Interviewer: What surface does this nanobody cover on HPr, the phosphocarrier protein from an unclassified Anaerotruncus?

Target: MKEFHYTIRDELGLHARPASLLVKKAGELSSRIVVVKKGRKVDARRLFGVMSLGIRCGDAIKFKLEGPKEEEEAELLKRFCENTF

Starting nanobody: QVKLEESGGGLVQAGGSLRLSCAASERTEGRPGEAWFRQAPGAEREFVAVILLRTPITYYADSVKGRFTISRDNAKVTVYLQMNNLKREDTAVYFCAVSEEDDYDGRPSDYPYWGQGTQVTVSS

Predicted structure:
Amino acid sequence: MKEFHYTIRDELGLHARPASLLVKKAGELSSRIVVVKKGRKVDARRLFGVMSLGIRCGDAIKFKLEGPKEEEEAELLKRFCENTF
Amino acid sequence: QVKLEESGGGLVQAGGSLRLSCAASERTEGRPGEAWFRQAPGAEREFVAVILLRTPITYYADSVKGRFTISRDNAKVTVYLQMNNLKREDTAVYFCAVSEEDDYDGRPSDYPYWGQGTQVTVSS
Repeated sequence: MKEFHYTIRDELGLHARPASLLVKKAGELSSRIVVVKKGRKVDARRLFGVMSLGIRCGDAIKFKLEGPKEEEEAELLKRFCENTF
Repeated sequence: QVKLEESGGGLVQAGGSLRLSCAASERTEGRPGEAWFRQAPGAEREFVAVILLRTPITYYADSVKGRFTISRDNAKVTVYLQMNNLKREDTAVYFCAVSEEDDYDGRPSDYPYWGQGTQVTVSS
């Protein structure tokens, strides 16, 4: 299991568009990916679950990846976040 | 168990408006979301709109964005779908549904509770 923290830069937070991009990215990866905010956990592939976290600009969230490629995909996901929200 | 009942369907001219209602037998407090789906003849049920109950955010299928508005009454018993500028392609049976698990999206399998449906027919 690999995990990292990320602080949201998008001024509107993880709203519908960046949330959809995250869901798409998570579907391209082989790892099981969980988004965590203040103890609430949702599967990164489930759009309405992700949006329900109410993630705003400046919020710190955690990603947990589990799978055979978890280290490689954690790095890919981290770069994706930096470029997207 | 949550029981859902849709109403407000009917025959309407293209360009017209209709308002659907979904009444729940009990409060849906604590559920993650309430959604509208539709099913045209010979098609699978497709997602239309959702209102997230824990974080009051709405989300729409691209095909209805800007024309349809989902809302709910403050007592959380009734959810509405306002449909404006209706098109022939909107003809379908409309269903309301309530999700149960926090991990969900627009897939019908994520919704254990469904209404019986209300027919919307848009004439040319």

Designer: It covers a largely hydrophobic helical patch around target Phe48 and Met51, bordered by a strand carrying Val42 and Asp43 and a loop carrying Arg46. The binder uses mainly CDR2 and CDR3, numbered here sequentially along the chain. Every structure, and every gain or loss in binding, is a computed estimate rather than a measurement.

Interviewer: The first variant changes binder Leu52 to Met, Tyr59 to Asn, Asp102 to Phe and Tyr104 to Arg. Leu52, Tyr59 and Tyr104 all lie against target Phe48, while Asp102 grazes target Val42. How well does it bind?

Designer: Probably far less well, with no reliable pose. Replacing two aromatic rings with polar groups may leave the hydrophobic patch poorly covered. The starting design remains our reference.

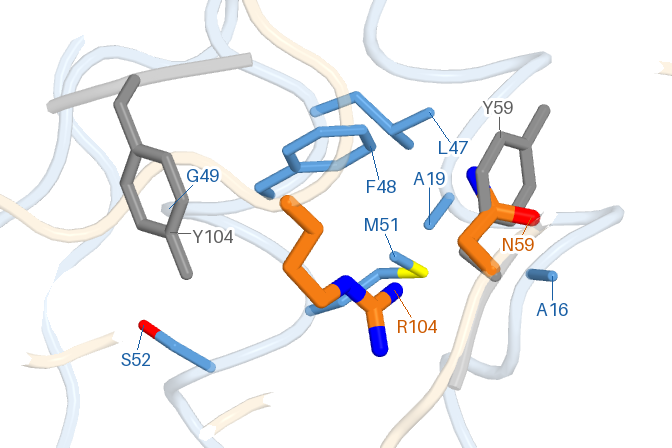
Tyr59 to Asn and Tyr104 to Arg, overlaid on the reference pose near target Phe48 and Met51, with old side chains gray, new ones orange and target residues blue. Here and below, any dashes link polar atoms that lie close in one sampled model; the description keeps to bonds found in a majority of the models.

Interviewer: Next are Thr55 to Val, Pro56 to Gly, Asp102 to Ile and Tyr104 to Phe. Thr55 hydrogen-bonds to target Ser52's backbone, Pro56 has no steady contact, and Tyr104's backbone bonds to target Phe48 and Gly49. Would you expect a looser hold?

Designer: No, the predicted hold tightens, and this becomes the reference. Val55 rests on target Ser52, Ile102 packs against target Val42, and Phe104 keeps the backbone bonds. Binder Asp103 adds a backbone bond to target Arg46, and Asp105 reaches target Phe48. Better nonpolar packing plausibly helps, though no single mutation can take the credit.

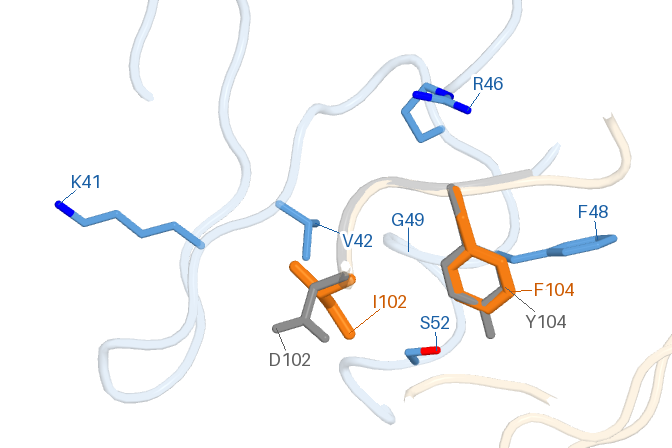
Tyr104 to Phe and Asp102 to Ile beside target Val42, Phe48 and Gly49.

Interviewer: Identify the impact of Arg54 to Met, Tyr59 to Arg, Asp103 to Gly and Asp110 to Ser. Respectively, the old residues touch target Arg40, cover the helical patch, bond to target Asp43's backbone and form a salt bridge with target Arg46.

Designer: Predicted binding falls sharply, and no pose is dependable. Any relief of repulsion between the neighbouring arginines is probably outweighed by losing a ring and two acidic anchors.

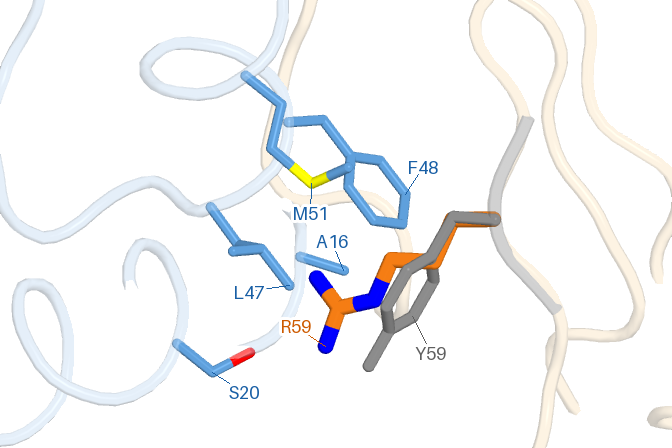
Tyr59 to Arg, overlaid near target Ala16, Leu47 and Met51.

Interviewer: Are Asp103 to Lys, Phe104 to Asn, Gly106 to Tyr and Asp110 to Val bad news? These CDR3 positions touch target Asp43, Gly49, Phe48 and Arg46 respectively, Gly106 only faintly.

Designer: Yes, very bad news for predicted binding, with no settled placement. Removing two acids and adding a lysine likely suits target Arg46 poorly.

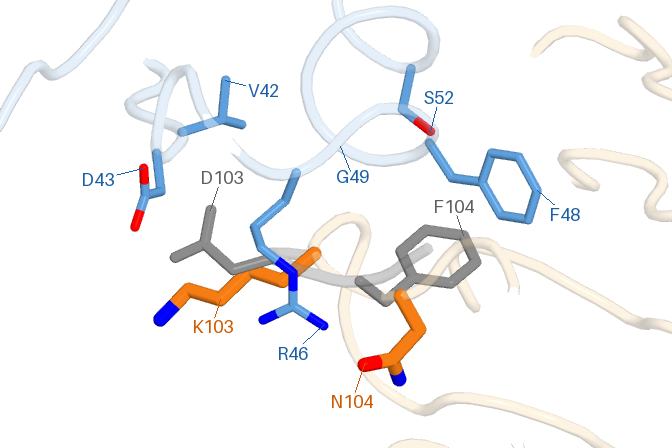
Phe104 to Asn and Asp103 to Lys, overlaid near target Asp43, Arg46 and Phe48.

Interviewer: Take Arg54 to Met, Val55 to Ala, Ile57 to Val and Asp105 to Gly. The first three meet target Arg40, Ser52 and, lightly, Met51, while Asp105 pairs with target Arg46. How does this variant bind?

Designer: Probably much more weakly. Ala55 and Val57 keep similar contacts, but Met54 only brushes target Arg40, Gly105 cannot form the salt bridge, and Phe104 stops packing on target Gly49. Losing the acid may unsettle CDR3.

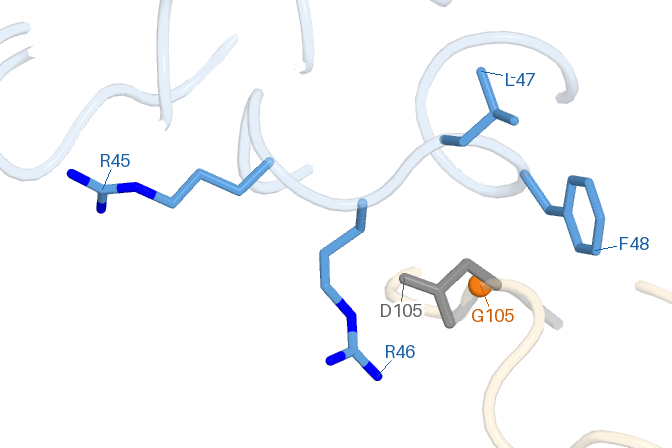
Asp105 to Gly beside target Arg46 and Phe48.

Interviewer: Would Leu52 to Arg, Phe104 to Met and Asp105 to Arg loosen the hold? All three original residues touch target Phe48, and Leu52 also meets target Met51.

Designer: Yes, greatly, in a prediction that yields no trustworthy pose. One arginine would bring charge onto the hydrophobic patch, and the other would likely repel target Arg46.

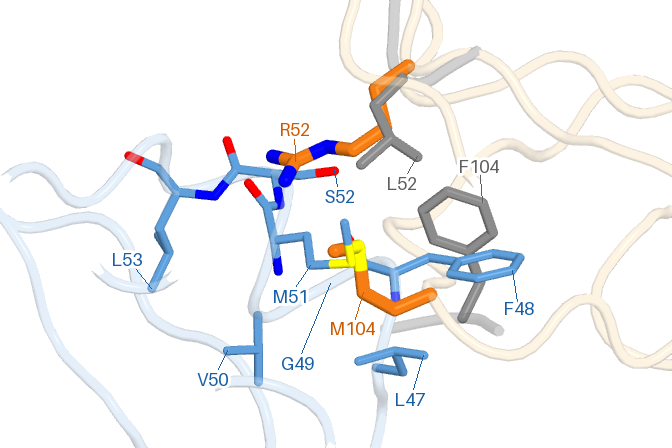
Phe104 to Met and Leu52 to Arg, overlaid near target Phe48 and Met51.

Interviewer: What is the impact of Leu52 to Ala, Arg54 to Lys and Ile57 to Leu? These CDR2 residues contact target Phe48 and Met51, lean on target Arg40, and skim target Met51, respectively.

Designer: Computed binding strength drops steeply. Leu57 now packs on target Met51 and Lys54 stays near target Arg40, but Ala52 reaches only target Ser52. Binder Tyr59 loses target Ala16, and Phe104 loses its backbone bond to target Phe48. Alanine may be too small to fill the centre.

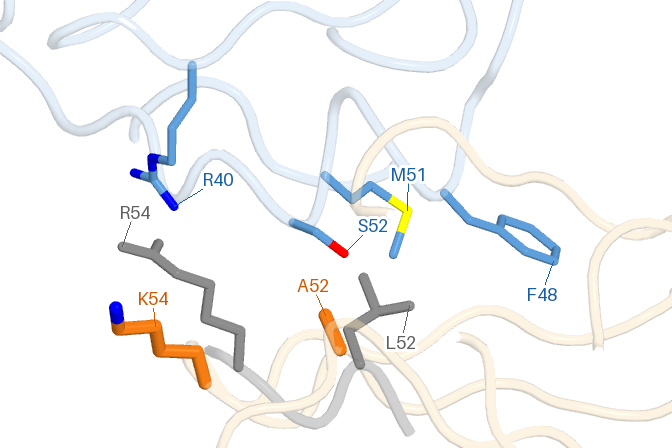
Leu52 to Ala and Arg54 to Lys near target Arg40, Phe48 and Met51.

Interviewer: Is it bad news to change Leu52 to Trp, Asp103 to Tyr and Asp105 to Met? The leucine sits on the helical patch, and the acids bond to target Asp43 and Arg46.

Designer: Yes, the modelled loss is severe, and the pose is uncertain. Tryptophan may crowd the centre, and neither of the other replacements offers a negative charge.

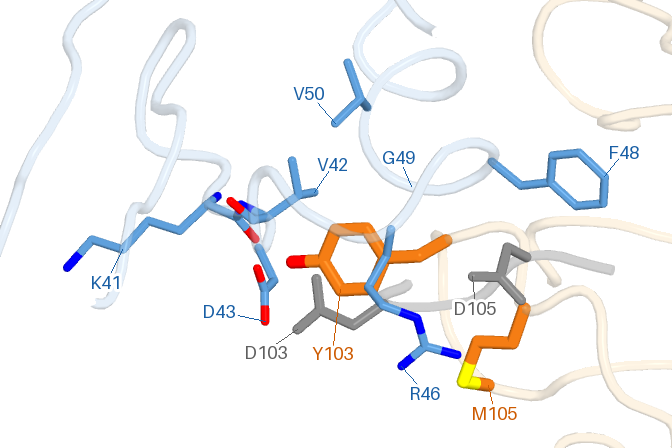
Asp103 to Tyr and Asp105 to Met, overlaid near target Asp43 and Arg46.

Interviewer: Arg54 touches target Arg40, while Asp105 and Asp110 both pair with target Arg46. After Arg54 to Gly, Asp105 to Glu and Asp110 to Trp, how good is binding?

Designer: Probably far poorer, without a convincing pose. Glutamate preserves one charge, but tryptophan removes the other and adds bulk, which may disrupt the pairing.

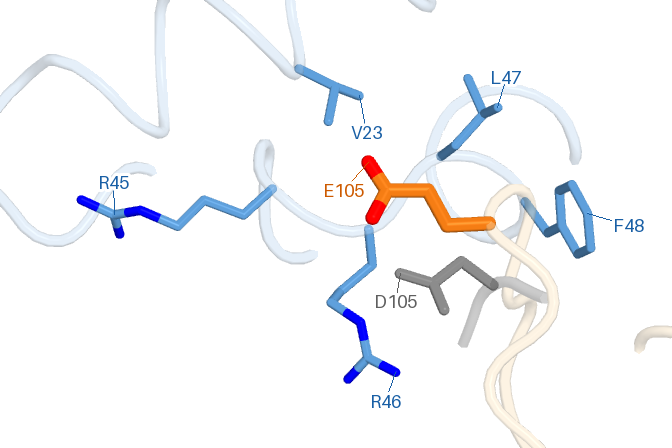
Asp105 to Glu, overlaid near target Arg45 and Arg46.

Interviewer: Would you expect Tyr59 to Gly, Asp110 to Asn and Tyr111 to Phe to weaken the grip? Tyr59 spans target Ala16, Leu47, Phe48 and Met51, Asp110 pairs with target Arg46, and Tyr111 grazes target Phe48.

Designer: Yes, the expected grip is much weaker, and no clear pose emerges. Glycine presumably leaves that broad surface bare, while asparagine resembles aspartate but lacks its charge.

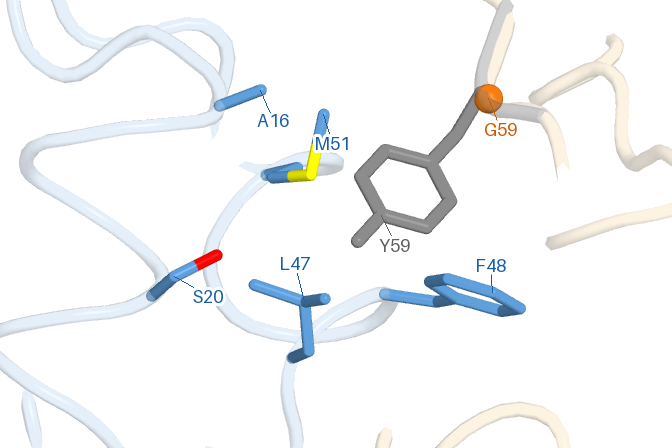
Tyr59 to Gly, overlaid near target Ala16, Leu47 and Met51.

Interviewer: Identify the effect of Val55 to Thr, Phe104 to Ile, Asp105 to His and Asp110 to Ser. Val55 rests on target Ser52, Phe104 on target Phe48 and Gly49, and both acids engage target Arg46.

Designer: Predicted strength decreases greatly, with no credible placement. Thr55 merely restores the starting residue, so losing the ring and both salt bridges seems the likelier cause.

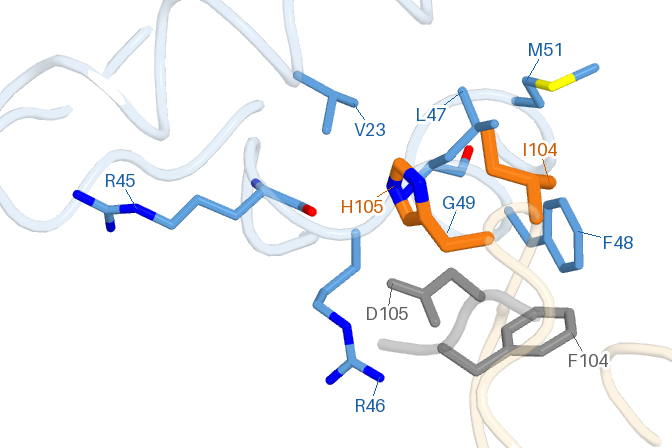
Phe104 to Ile and Asp105 to His, overlaid near target Arg46 and Phe48.

Interviewer: Do Phe104 to Tyr, Asp105 to Ile and Tyr111 to Asn spell trouble? All three positions meet target Phe48, Tyr111 only slightly, and Asp105 also pairs with target Arg46.

Designer: Yes, serious trouble in the model, which finds no firm pose. The starting design accommodates Tyr104, so I suspect the lost salt bridge or the missing ring at 111.

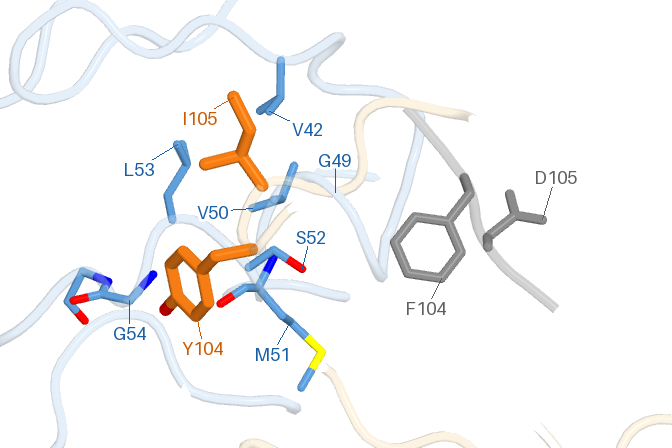
Phe104 to Tyr and Asp105 to Ile, overlaid near target Gly49 and Ser52.

Interviewer: Consider Glu101 to Asn, Gly106 to Tyr and Pro108 to Val. Gly106 just brushes target Phe48, and the others make no lasting contact. How well does this variant bind?

Designer: Probably better, and it becomes the reference. Tyr106 packs on target Phe48, while binder Asp105 gives up that contact. The added ring is a plausible cause, although Asn101 and Val108, still without steady contacts, could reshape the loop. Tyr106 appeared earlier in a much weaker variant, but there Asp103, Phe104 and Asp110 changed too.

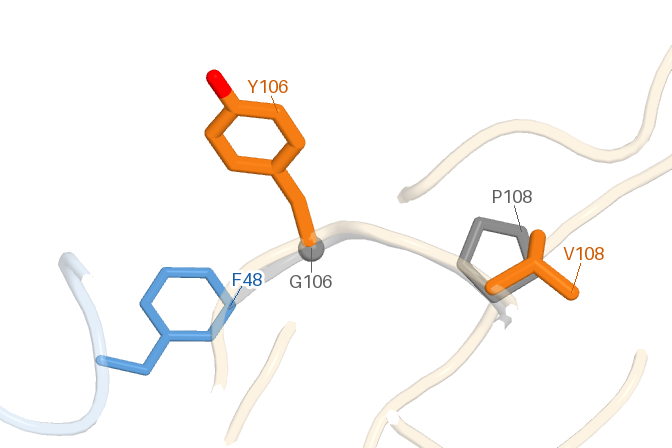
Gly106 to Tyr and Pro108 to Val, with target Phe48.

Interviewer: Would Tyr59 to Phe, Phe104 to Tyr and Tyr106 to Trp loosen the hold? Each swaps a ring on target Phe48 for another ring.

Designer: Yes, the computed hold loosens considerably. Trp106 keeps its contact and Ile57 gains target Met51, but Phe59 loses target Ala16. Tyr104 gains a hydrogen bond to target Ser52 while losing its backbone bond to target Phe48. The rings may fit together too closely to tolerate these swaps.

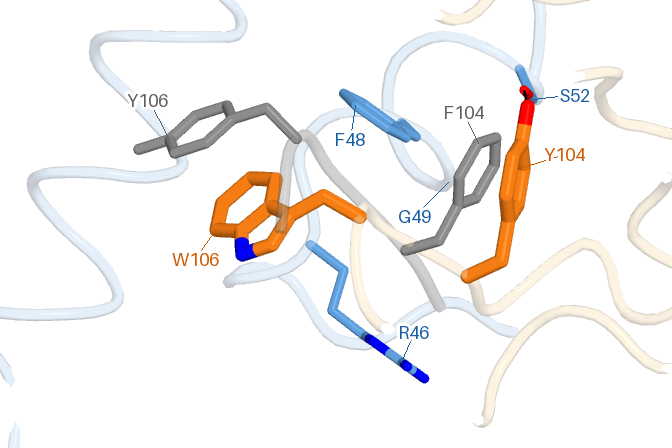
Phe104 to Tyr and Tyr106 to Trp beside target Phe48 and Ser52.

Interviewer: What impact do Val50 to Ile, Phe104 to Asn, Asp105 to Glu and Tyr106 to Asn have? Asp105 touches target Arg46 and Leu47, and the rest lie against target Phe48.

Designer: Modelled binding declines a great deal. Those three still touch target Phe48, and Glu105 keeps the salt bridge, but Asn104 loses the backbone bonds. Binder Ile102 and Asp103 also let go of target Val42 and Asp43. Without its two rings, CDR3 probably seats poorly.

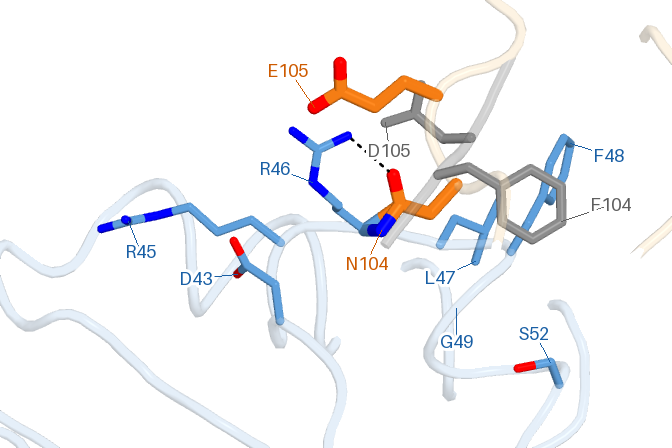
Phe104 to Asn and Asp105 to Glu near target Arg46, Phe48 and Gly49.

Interviewer: Are Leu52 to Phe, Tyr59 to Lys, Asp103 to Leu and Asp110 to Asn bad news? The first pair covers target Phe48 and Met51, and the acids hold target Asp43 and Arg46.

Designer: Yes, predicted binding is far worse and the placement unresolved. Lysine likely suits the hydrophobic patch badly, and two polar anchors disappear.

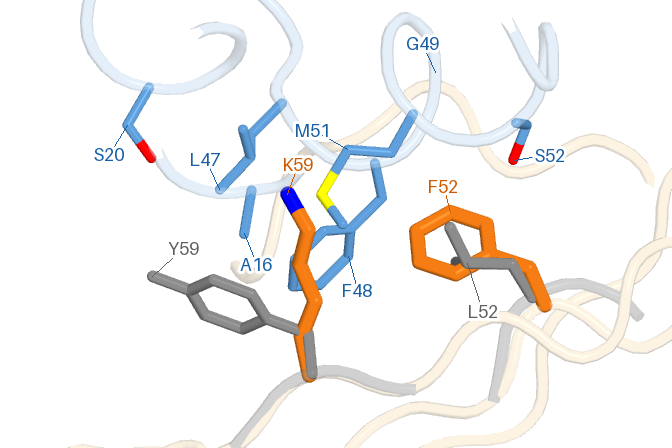
Tyr59 to Lys and Leu52 to Phe, overlaid near target Phe48 and Met51.

Interviewer: Leu52 and Tyr59 share the helical patch, and Asp103 lies along target Val42 and Asp43. How is binding after Leu52 to Ile, Tyr59 to Ala and Asp103 to Gly?

Designer: Probably much weaker. Ile52 keeps its packing and adds target Ser52, but Ala59 scarcely reaches target Phe48 and Gly103 leaves the strand. Even the unchanged Asp105 loses its salt bridge, suggesting that these anchors support one another.

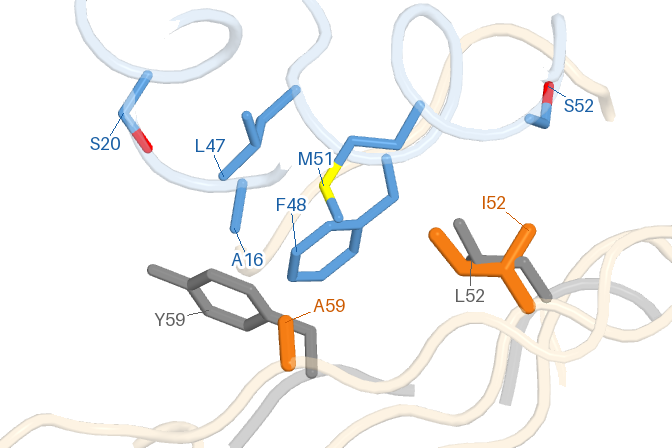
Leu52 to Ile and Tyr59 to Ala near target Leu47, Phe48 and Met51.

Interviewer: Would you expect Leu52 to Phe, Arg54 to Tyr, Tyr59 to Phe and Tyr106 to Lys to loosen things? Arg54 now bonds to the backbone of target Ser52 and Leu53, and the others touch target Phe48.

Designer: Yes, the predicted hold is far looser. Phe52, Phe59 and Lys106 retain their contacts, and Asp103 gains a salt bridge with target Arg46. However, Tyr54 loses the backbone bonds, and Phe104 loses its bond to target Phe48. Those losses may outweigh the gain.

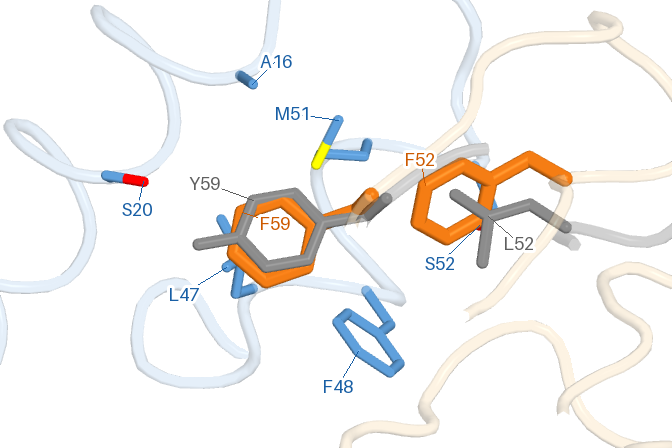
Tyr59 to Phe and Leu52 to Phe beside target Phe48, Met51 and Ser52.

Interviewer: Which design comes out best overall?

Designer: The one carrying Val55, Gly56, Asn101, Ile102, Phe104, Tyr106 and Val108. It has a confidently modelled interface and is predicted to bind far better than the start.

Final nanobody: QVKLEESGGGLVQAGGSLRLSCAASERTEGRPGEAWFRQAPGAEREFVAVILLRVGITYYADSVKGRFTISRDNAKVTVYLQMNNLKREDTAVYFCAVSENIDFDYRVSDYPYWGQGTQVTVSS

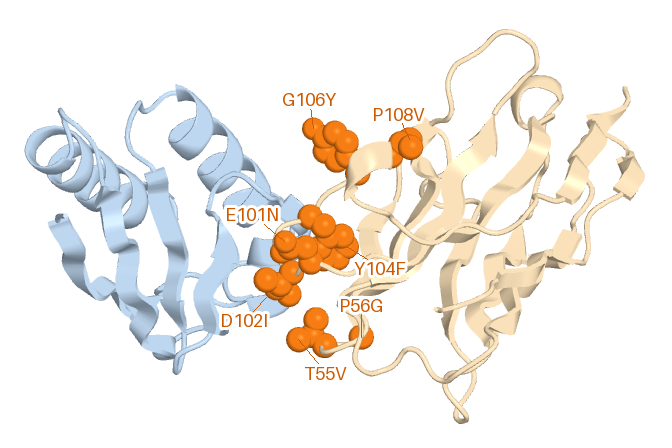
The whole final complex, with the target pale blue, the binder pale orange and side chains that differ from the start as orange spheres.

Interviewer: What does this target want from a binder?

Designer: The predictions favor enclosing target Phe48 with hydrophobic and aromatic side chains: binder Phe47, Val50, Leu52, Tyr59, Phe104 and Tyr106, with Phe104's backbone bonded to target Phe48 and Gly49. At the edges, they favor nonpolar Val55 and Ile102, Asp103 against target Asp43's backbone, and Asp105 and Asp110 paired with target Arg46. Binder Arg54 seems worth keeping for its backbone bonds, despite the like charge nearby.

Mutations always come in groups here, so individual roles remain inferences. Still, the predictions argue against shrinking or charging the central residues, removing the acids, or assuming that similar rings are interchangeable. They favor adding packing where contact is faint while preserving the existing anchors.